Engineering a Nanobody Against a HicA Family Toxin

The target is the HicA family toxin of a toxin-antitoxin system from Bacillota, and its sequence may represent just one domain of the protein.

Target: MLEGTIFMKSYSSRELLEILKKDGWYEVHCTGDHHQYKHPVKKGRVTLTHPRKDVPEGTARNILKQAGIDVRD

Starting nanobody: QVQLVESGGGVVQTGDSLMLSCTVSGHTSNIVWMGWFRQTPRKQREFVAAINSILGTTIYGNSVKGRFTVSRDNAKNMVYLRMNSLKPEDTAVYFCAVIIVGESDDGERDNFKYWGQGTQVTVSS

In silico complex, binder last:
Amino acid sequence: MLEGTIFMKSYSSRELLEILKKDGWYEVHCTGDHHQYKHPVKKGRVTLTHPRKDVPEGTARNILKQAGIDVRD
Amino acid sequence: QVQLVESGGGVVQTGDSLMLSCTVSGHTSNIVWMGWFRQTPRKQREFVAAINSILGTTIYGNSVKGRFTVSRDNAKNMVYLRMNSLKPEDTAVYFCAVIIVGESDDGERDNFKYWGQGTQVTVSS
Repeated sequence: MLEGTIFMKSYSSRELLEILKKDGWYEVHCTGDHHQYKHPVKKGRVTLTHPRKDVPEGTARNILKQAGIDVRD
Repeated sequence: QVQLVESGGGVVQTGDSLMLSCTVSGHTSNIVWMGWFRQTPRKQREFVAAINSILGTTIYGNSVKGRFTVSRDNAKNMVYLRMNSLKPEDTAVYFCAVIIVGESDDGERDNFKYWGQGTQVTVSS
């Protein structure tokens, strides 16, 4: 319960995209609403479903973790 | 589709500064990152620095952070590497390279696909 009250932060896909771009991620592929990103020096890919007005917090956290971005609520 | 030409290399002394330039020409509209790499004999190519072509965000390799600065001039389609406090260990051929979006991409391949010919930097003791 106290962990659930670390208040859930809701992100739009647009907000997540801005965070990714600021960190250096750039789009390399898009299939439907699934956009794939790479980074010039970080390994791997990050996929973002866009547009979405409200991305579940768990999904948003996983995306940012995959991107190697530290996020605090 | 793009051509890259480095300049500004040469022989300098330990502690000196040097600025490298890279002129980028051709189809430059899809360039998203411009970077610098360096190569010595018998070692793999090392990432030095990169700058985002739109946002201006910079990334540096650990061995040069605090000493080197990457920058660009969009009006001239140029990217620069200012190297301060040079050490003999910085001796290498320096390459300019770019990432272009909109070309085929097989996932795990190196993102920097277009490279210049390289310019030699030699730092004497």

The site on the target comprises helical residues K21, K22 and D23, strand residues Y26, E27 and K38, and loop residues G24, H39, P40, V41 and R45. Nanobody residues are numbered sequentially along the chain, not by an antibody convention. All structures here are predicted, and every binding outcome is computed from them rather than measured.

At the start, the binder's V32, W33, I99 and V101 gather around target Y26. Binder W33, I99 and F112 meet target P40, while F47 and I59 rest against target V41. The binder's CDR3 loop adds polar contacts with target K38 and R45. Each step mutates the best design so far, called the parent sequence.

Under T57I and I59V, both in CDR2, the predicted interface becomes neither stronger nor weaker. Binder T57 only grazes target K22, whereas isoleucine lies against both K21 and K22. The shortened side chain at 59 trades target V41 for H39. Elsewhere, hydrogen bonds from binder W33 to the target G24 backbone and from binder N111 to target Y26 disappear. Gains and losses may cancel, and the parent sequence stays.

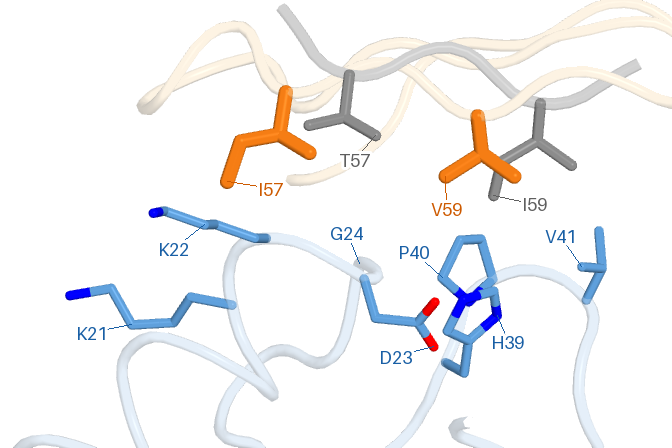
T57I and I59V near target K21, K22, H39 and V41, with old side chains in gray, new ones in orange and target residues in blue. Throughout, dashed lines are the polar contacts of just the one model drawn; the discussion ignores those that don't recur across predictions.

Relative to the parent sequence, I59E makes the modelled interaction weaker. Glutamate keeps the contact with target V41 and also reaches H39, but binder N111 loses its hydrogen bond to the H39 backbone. A charge is probably costly against this largely nonpolar patch. Isoleucine is retained.

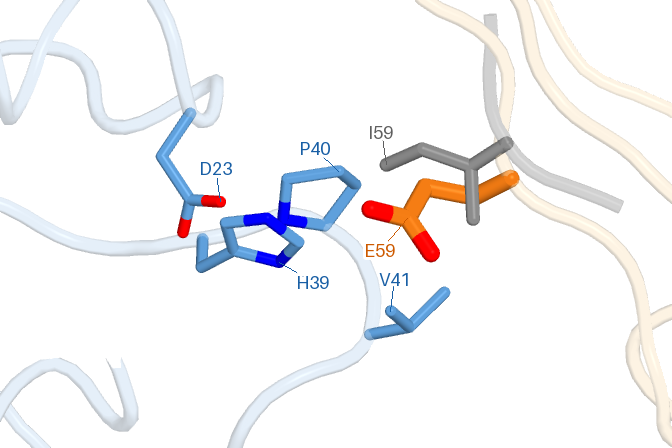
I59E beside target D23, H39, P40 and V41.

The next step, N111P in CDR3, gives a better predicted binder. Asparagine forms hydrogen bonds with target Y26, K38 and the H39 backbone, and proline gives these up to sit against target P40. Hydrogen bonds on a surface compete with water and may be worth little, while proline supplies a nonpolar ring and restricts the backbone, perhaps steadying the loop. This variant becomes the parent sequence, in which binder I59 now leans on target P40.

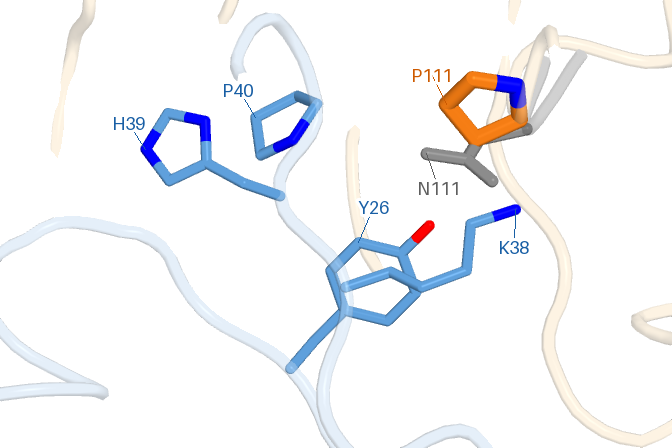
N111P with target Y26, K38, H39 and P40.

If this binder is mutated by V101F in CDR3, it is expected to bind less strongly. Valine fits against target Y26, but phenylalanine leaves that ring and only brushes E27. Binder R109 gains a backbone hydrogen bond to target K38, while binder W33 loses its bond to G24. The space beside Y26 seems to suit the smaller side chain, and valine stays.

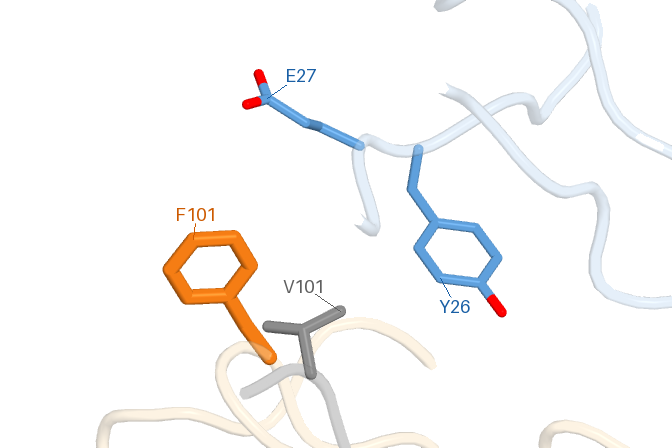
V101F near target Y26 and E27.

Under I59V, this time alone, the computed interface becomes weaker. Isoleucine touches target P40, whereas valine, one carbon shorter, meets H39 instead. Losing P40 may explain the cost. The neutral result in the first step came with another mutation and a different parent sequence, so the two need not agree. The mutation is dropped.

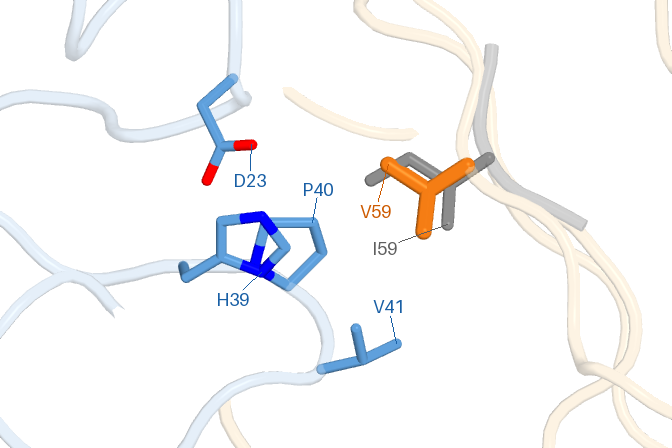
I59V beside target H39, P40 and V41.

Relative to the parent sequence, D105T with E108W in CDR3 makes the predicted interaction far weaker. Binder D105 had a backbone hydrogen bond to target R45, and E108 had no stable partner, but the variant cannot be placed reliably on the target at all. Removing acidic groups near target K38 and R45 could be responsible, as could the bulk of tryptophan. Neither mutation is kept.

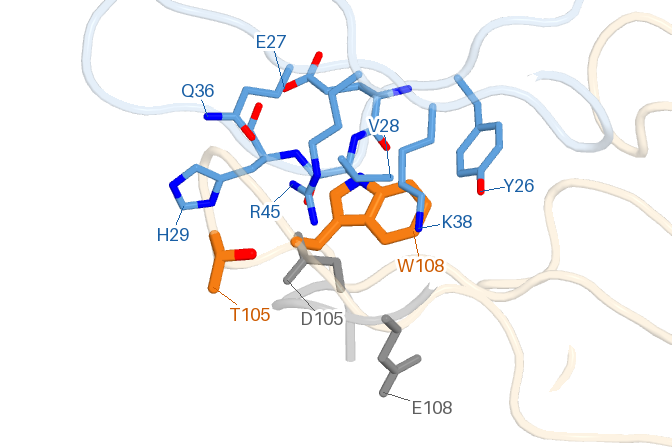
D105T and E108W, with the variant laid onto the earlier design's pose, near target Y26, K38 and R45.

Pairing P111K with F112E in CDR3 yields a much worse predicted binder. Both original residues lie against target P40, and with charges in their place no dependable binding arrangement emerges. A proline ring offers nothing to compensate a charge, which may account for the result, although the separate effects are unknown. The parent sequence stands.

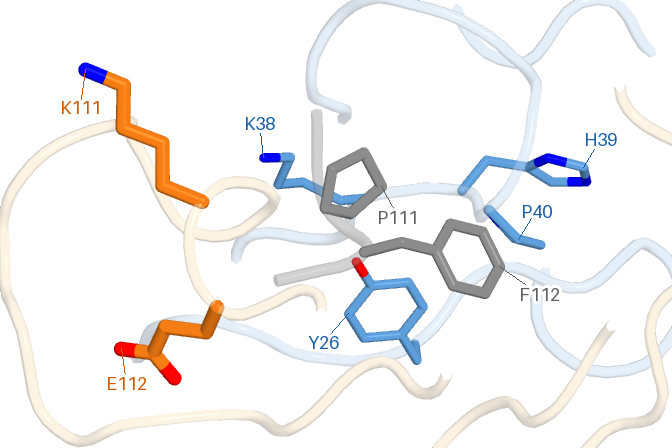
P111K and F112E, with the variant laid onto the earlier design's pose, near target Y26, K38, H39 and P40.

If the binder takes I99W and R109S in CDR3, it is expected to bind far less strongly. Binder I99 bridges target Y26 and P40, while R109 has no lasting contact in this parent sequence. The variant's position on the target becomes uncertain. Crowding by tryptophan is a plausible cause, but serine could also alter the loop. Both are discarded.

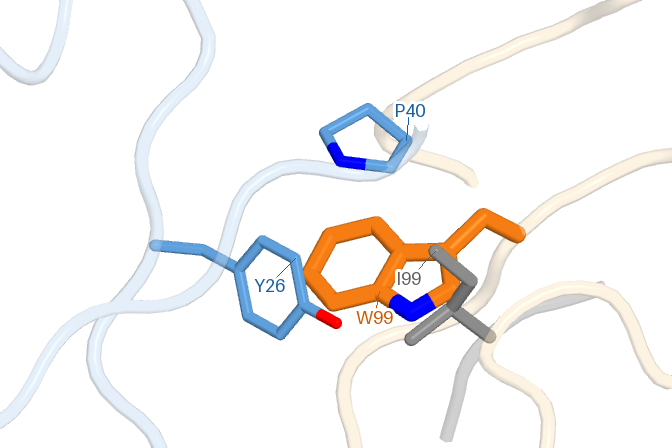
I99W beside target Y26 and P40.

Under I59L, the modelled interface remains about as strong as before. Leucine has the same size and nonpolar character as isoleucine and preserves the contact with target P40. The position apparently tolerates a change in branching. With no gain, the parent sequence is unchanged.

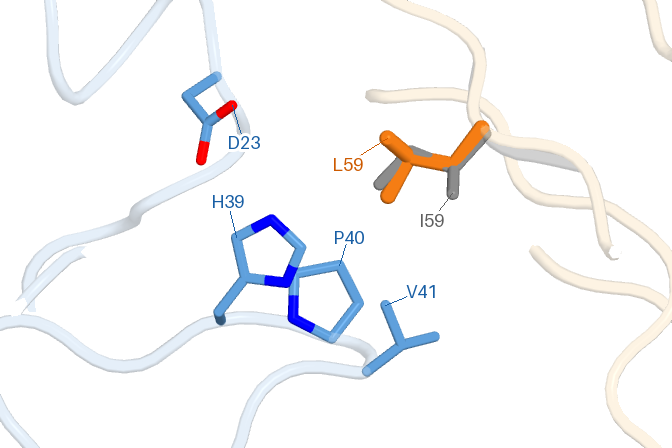
I59L beside target H39, P40 and V41.

Relative to the parent sequence, I59V with R109W makes the computed interaction weaker. Valine again leaves target P40, this time for V41, and neither arginine nor tryptophan at 109 holds a steady contact. Since I59V alone is already unfavorable, it may be enough to explain the outcome. The pair is set aside.

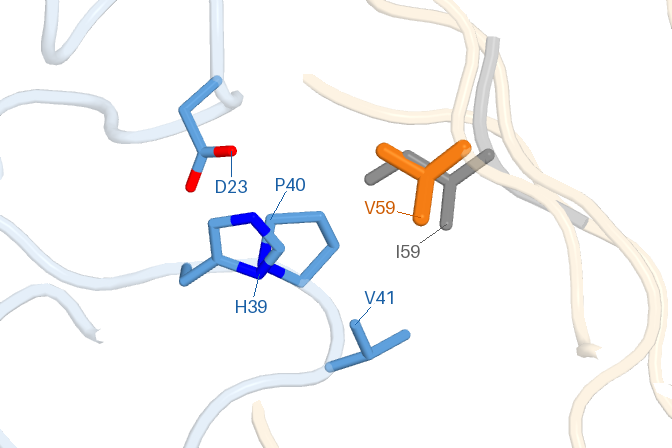
I59V near target D23, H39, P40 and V41.

The CDR3 mutation D106Y produces a worse predicted binder. Aspartate lies just within reach of target R45, while tyrosine finds no consistent partner. So faint a contact explains little, though the acid may contribute a longer-range attraction to the arginine. D106 remains.

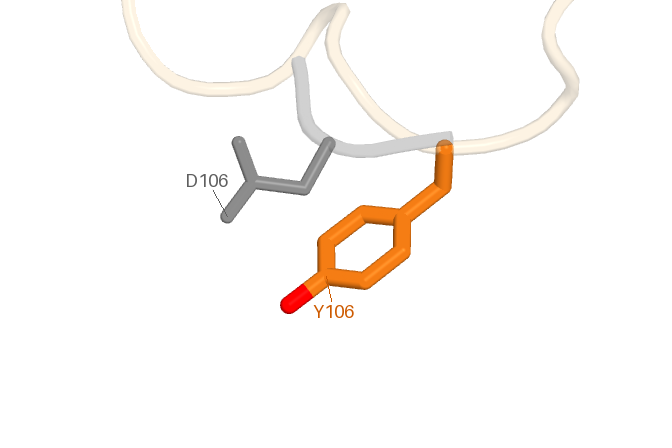
D106Y, with the old binder laid onto the new pose and no target residue close enough to be drawn.

If D106E and P111F are made together in CDR3, the binder is expected to bind much less strongly. The original residues skim target R45 and rest on P40, respectively, and the variant has no trustworthy placement. Glutamate preserves the charge, so suspicion falls on exchanging a compact, rigid proline for a large aromatic group, but this step does not isolate it. Neither is carried forward.

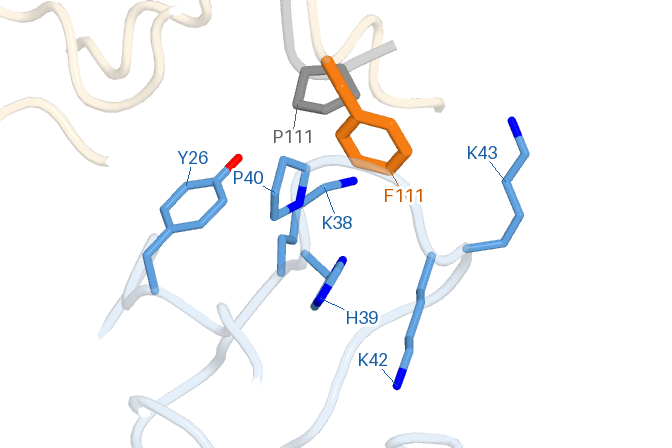
P111F near target Y26, K38, H39 and P40.

Under I59F in CDR2 and P111G in CDR3, the predicted interface becomes far weaker. Both positions let go of target P40 as the binder shifts: phenylalanine meets H39 and V41, and the glycine backbone bonds to Y26. Binder L55 leaves target K21, while binder D110 gains contact with target K38 and a salt bridge to R45. These new contacts apparently cannot replace the original fit, and the parent sequence stays.

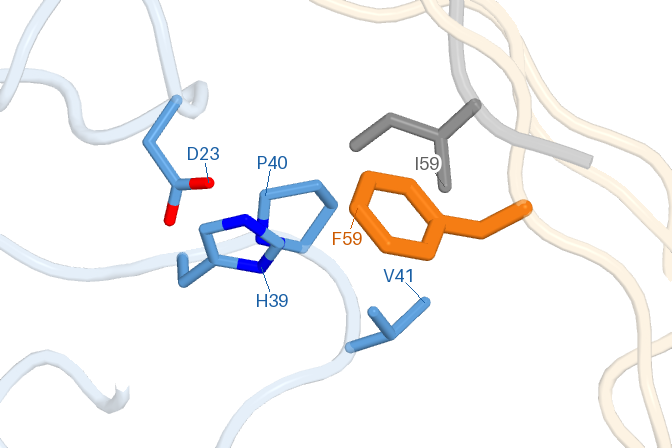
I59F beside target H39, P40 and V41.

Relative to the parent sequence, I59L with F112W makes the modelled interaction stronger. Both positions stay against target P40, and tryptophan adds a hydrogen bond to its backbone, although binder P111 eases away from it. Unlike phenylalanine, tryptophan carries a ring NH that can donate to a carbonyl. Because I59L alone is neutral in the same parent sequence, F112W is the likely source of the gain. The double mutant becomes the parent sequence.

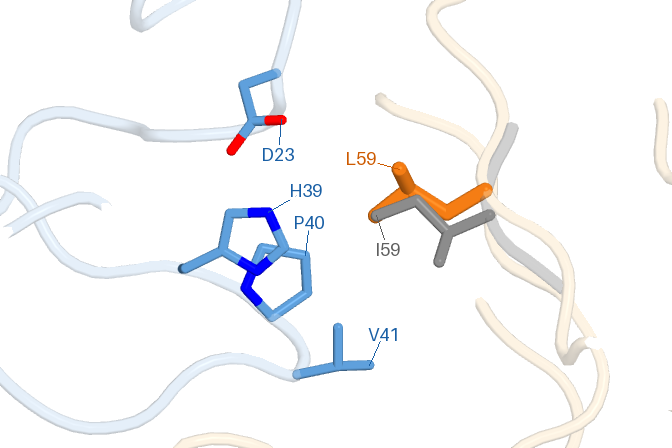
I59L with target D23, H39, P40 and V41.

Combining I99L and P111G in CDR3 gives a worse predicted binder. Leucine keeps isoleucine's contacts with target Y26 and P40. Proline by now only grazes target Y26, K38, H39 and P40, and glycine has no persistent contact. The small change in contacts suggests that added loop flexibility matters, although a poorer leucine fit cannot be excluded. I99 and P111 are retained.

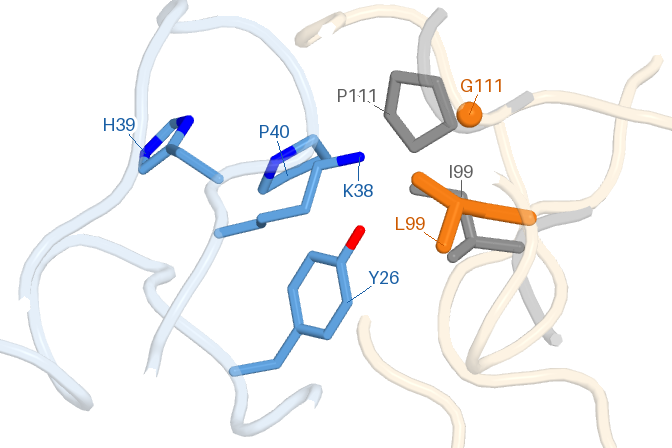
I99L and P111G near target Y26, K38, H39 and P40.

If the binder receives L55D in CDR2 and E108D in CDR3, it is expected to bind more strongly. Position 55 gives up its contact with target K21, while the shorter acid at 108 comes lightly against target K38 and R45. Binder G107 also gains a backbone hydrogen bond to K38. The loop may settle better against these basic residues, and D55 may feel some attraction to the target's lysines, but the contributions cannot be separated. Both mutations enter the parent sequence.

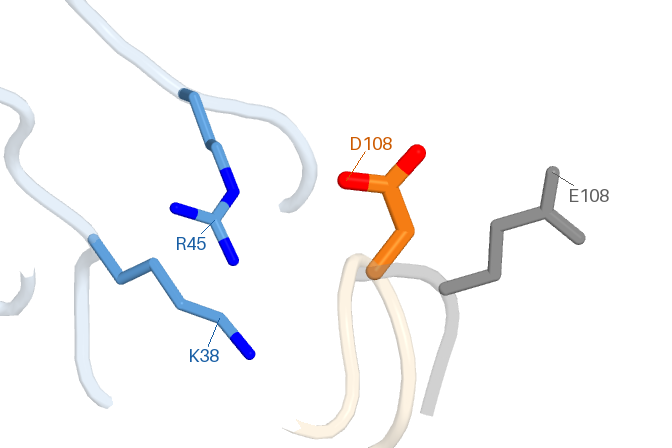
E108D beside target K38 and R45.

Under R109E in CDR3, the computed interface is essentially unchanged in strength. In this parent sequence, position 109 forms a hydrogen bond to target K38 through its backbone, and glutamate does the same. That probably explains why even a charge reversal is tolerated. Arginine stays.

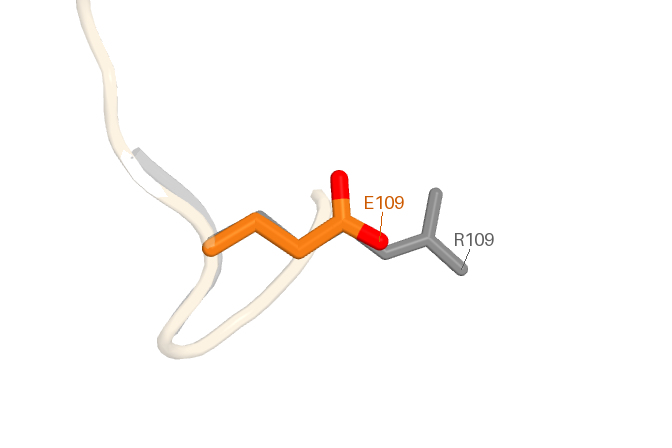
R109E, with no target residue close enough to be drawn.

Relative to the parent sequence, P111A with W112V in CDR3 makes the predicted interaction far weaker. Alanine settles against target Y26, but valine reproduces neither tryptophan's packing against P40 nor its hydrogen bond. The binder shifts, and its G107 and R109 lose their backbone bonds to target K38. New bonds from binder G107 to target H29 and from binder K113 to the P40 backbone do not appear to compensate. Loss of the large ring, the proline or both may unseat the loop, and the pair is rejected.

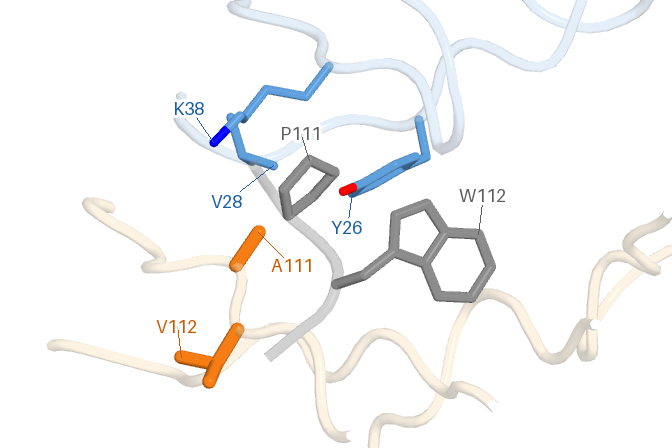
P111A and W112V, with the old binder laid onto the new pose, near target Y26, V28 and K38.

Finally, V32W in CDR1 with T57Y in CDR2 gives a much worse predicted binder. V32 had nestled against target Y26 and T57 had skirted K21 and K22, but the variant finds no convincing way to sit on the target. Either large ring could cause crowding, and neither is adopted.

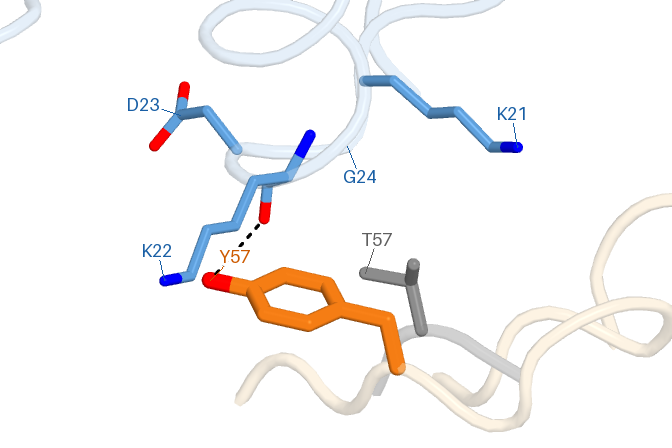
T57Y near target K21, K22, D23 and G24.

The best design overall carries L55D, I59L, E108D, N111P and F112W. It has a confidently modelled interface and is predicted to bind far better than the starting nanobody.

Final nanobody: QVQLVESGGGVVQTGDSLMLSCTVSGHTSNIVWMGWFRQTPRKQREFVAAINSIDGTTLYGNSVKGRFTVSRDNAKNMVYLRMNSLKPEDTAVYFCAVIIVGESDDGDRDPWKYWGQGTQVTVSS

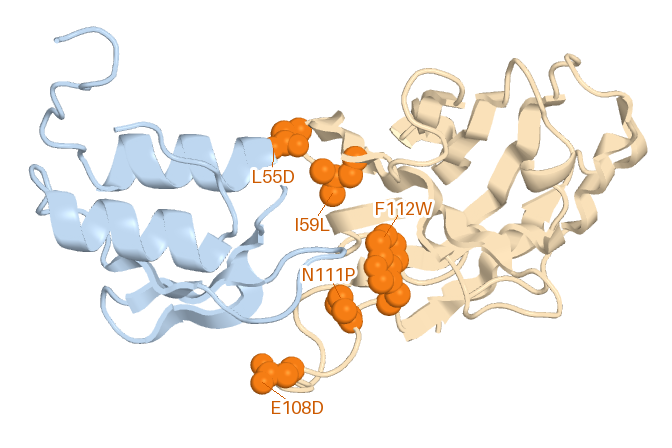
The whole final complex, with the target in pale blue, the binder in pale orange and side chains that differ from the start as orange spheres.

For this target, the predictions favor a close nonpolar fit around Y26 and P40. Compact aliphatic residues at binder positions 32, 99 and 101 surround Y26, W33 spans target G24, Y26 and P40, and framework F47 covers target V41. Position 59 suits leucine or isoleucine. Position 112 suits tryptophan, which both covers P40 and bonds to its backbone, and position 111 suits proline, possibly for its effect on loop shape.

Beside target K38 and R45, the predictions favor an acidic CDR3 stretch, with D105 forming a salt bridge to R45, D106 and D108 nearby, and the backbones of G107 and R109 bonding to K38. The side chain at 109 appears to matter little. They disfavor valine or glutamate at 59, phenylalanine at 101 and tyrosine at 106. On the less direct evidence of paired mutations, they also argue against large rings at 32 and 99, replacing P111, and a small or charged residue at 112.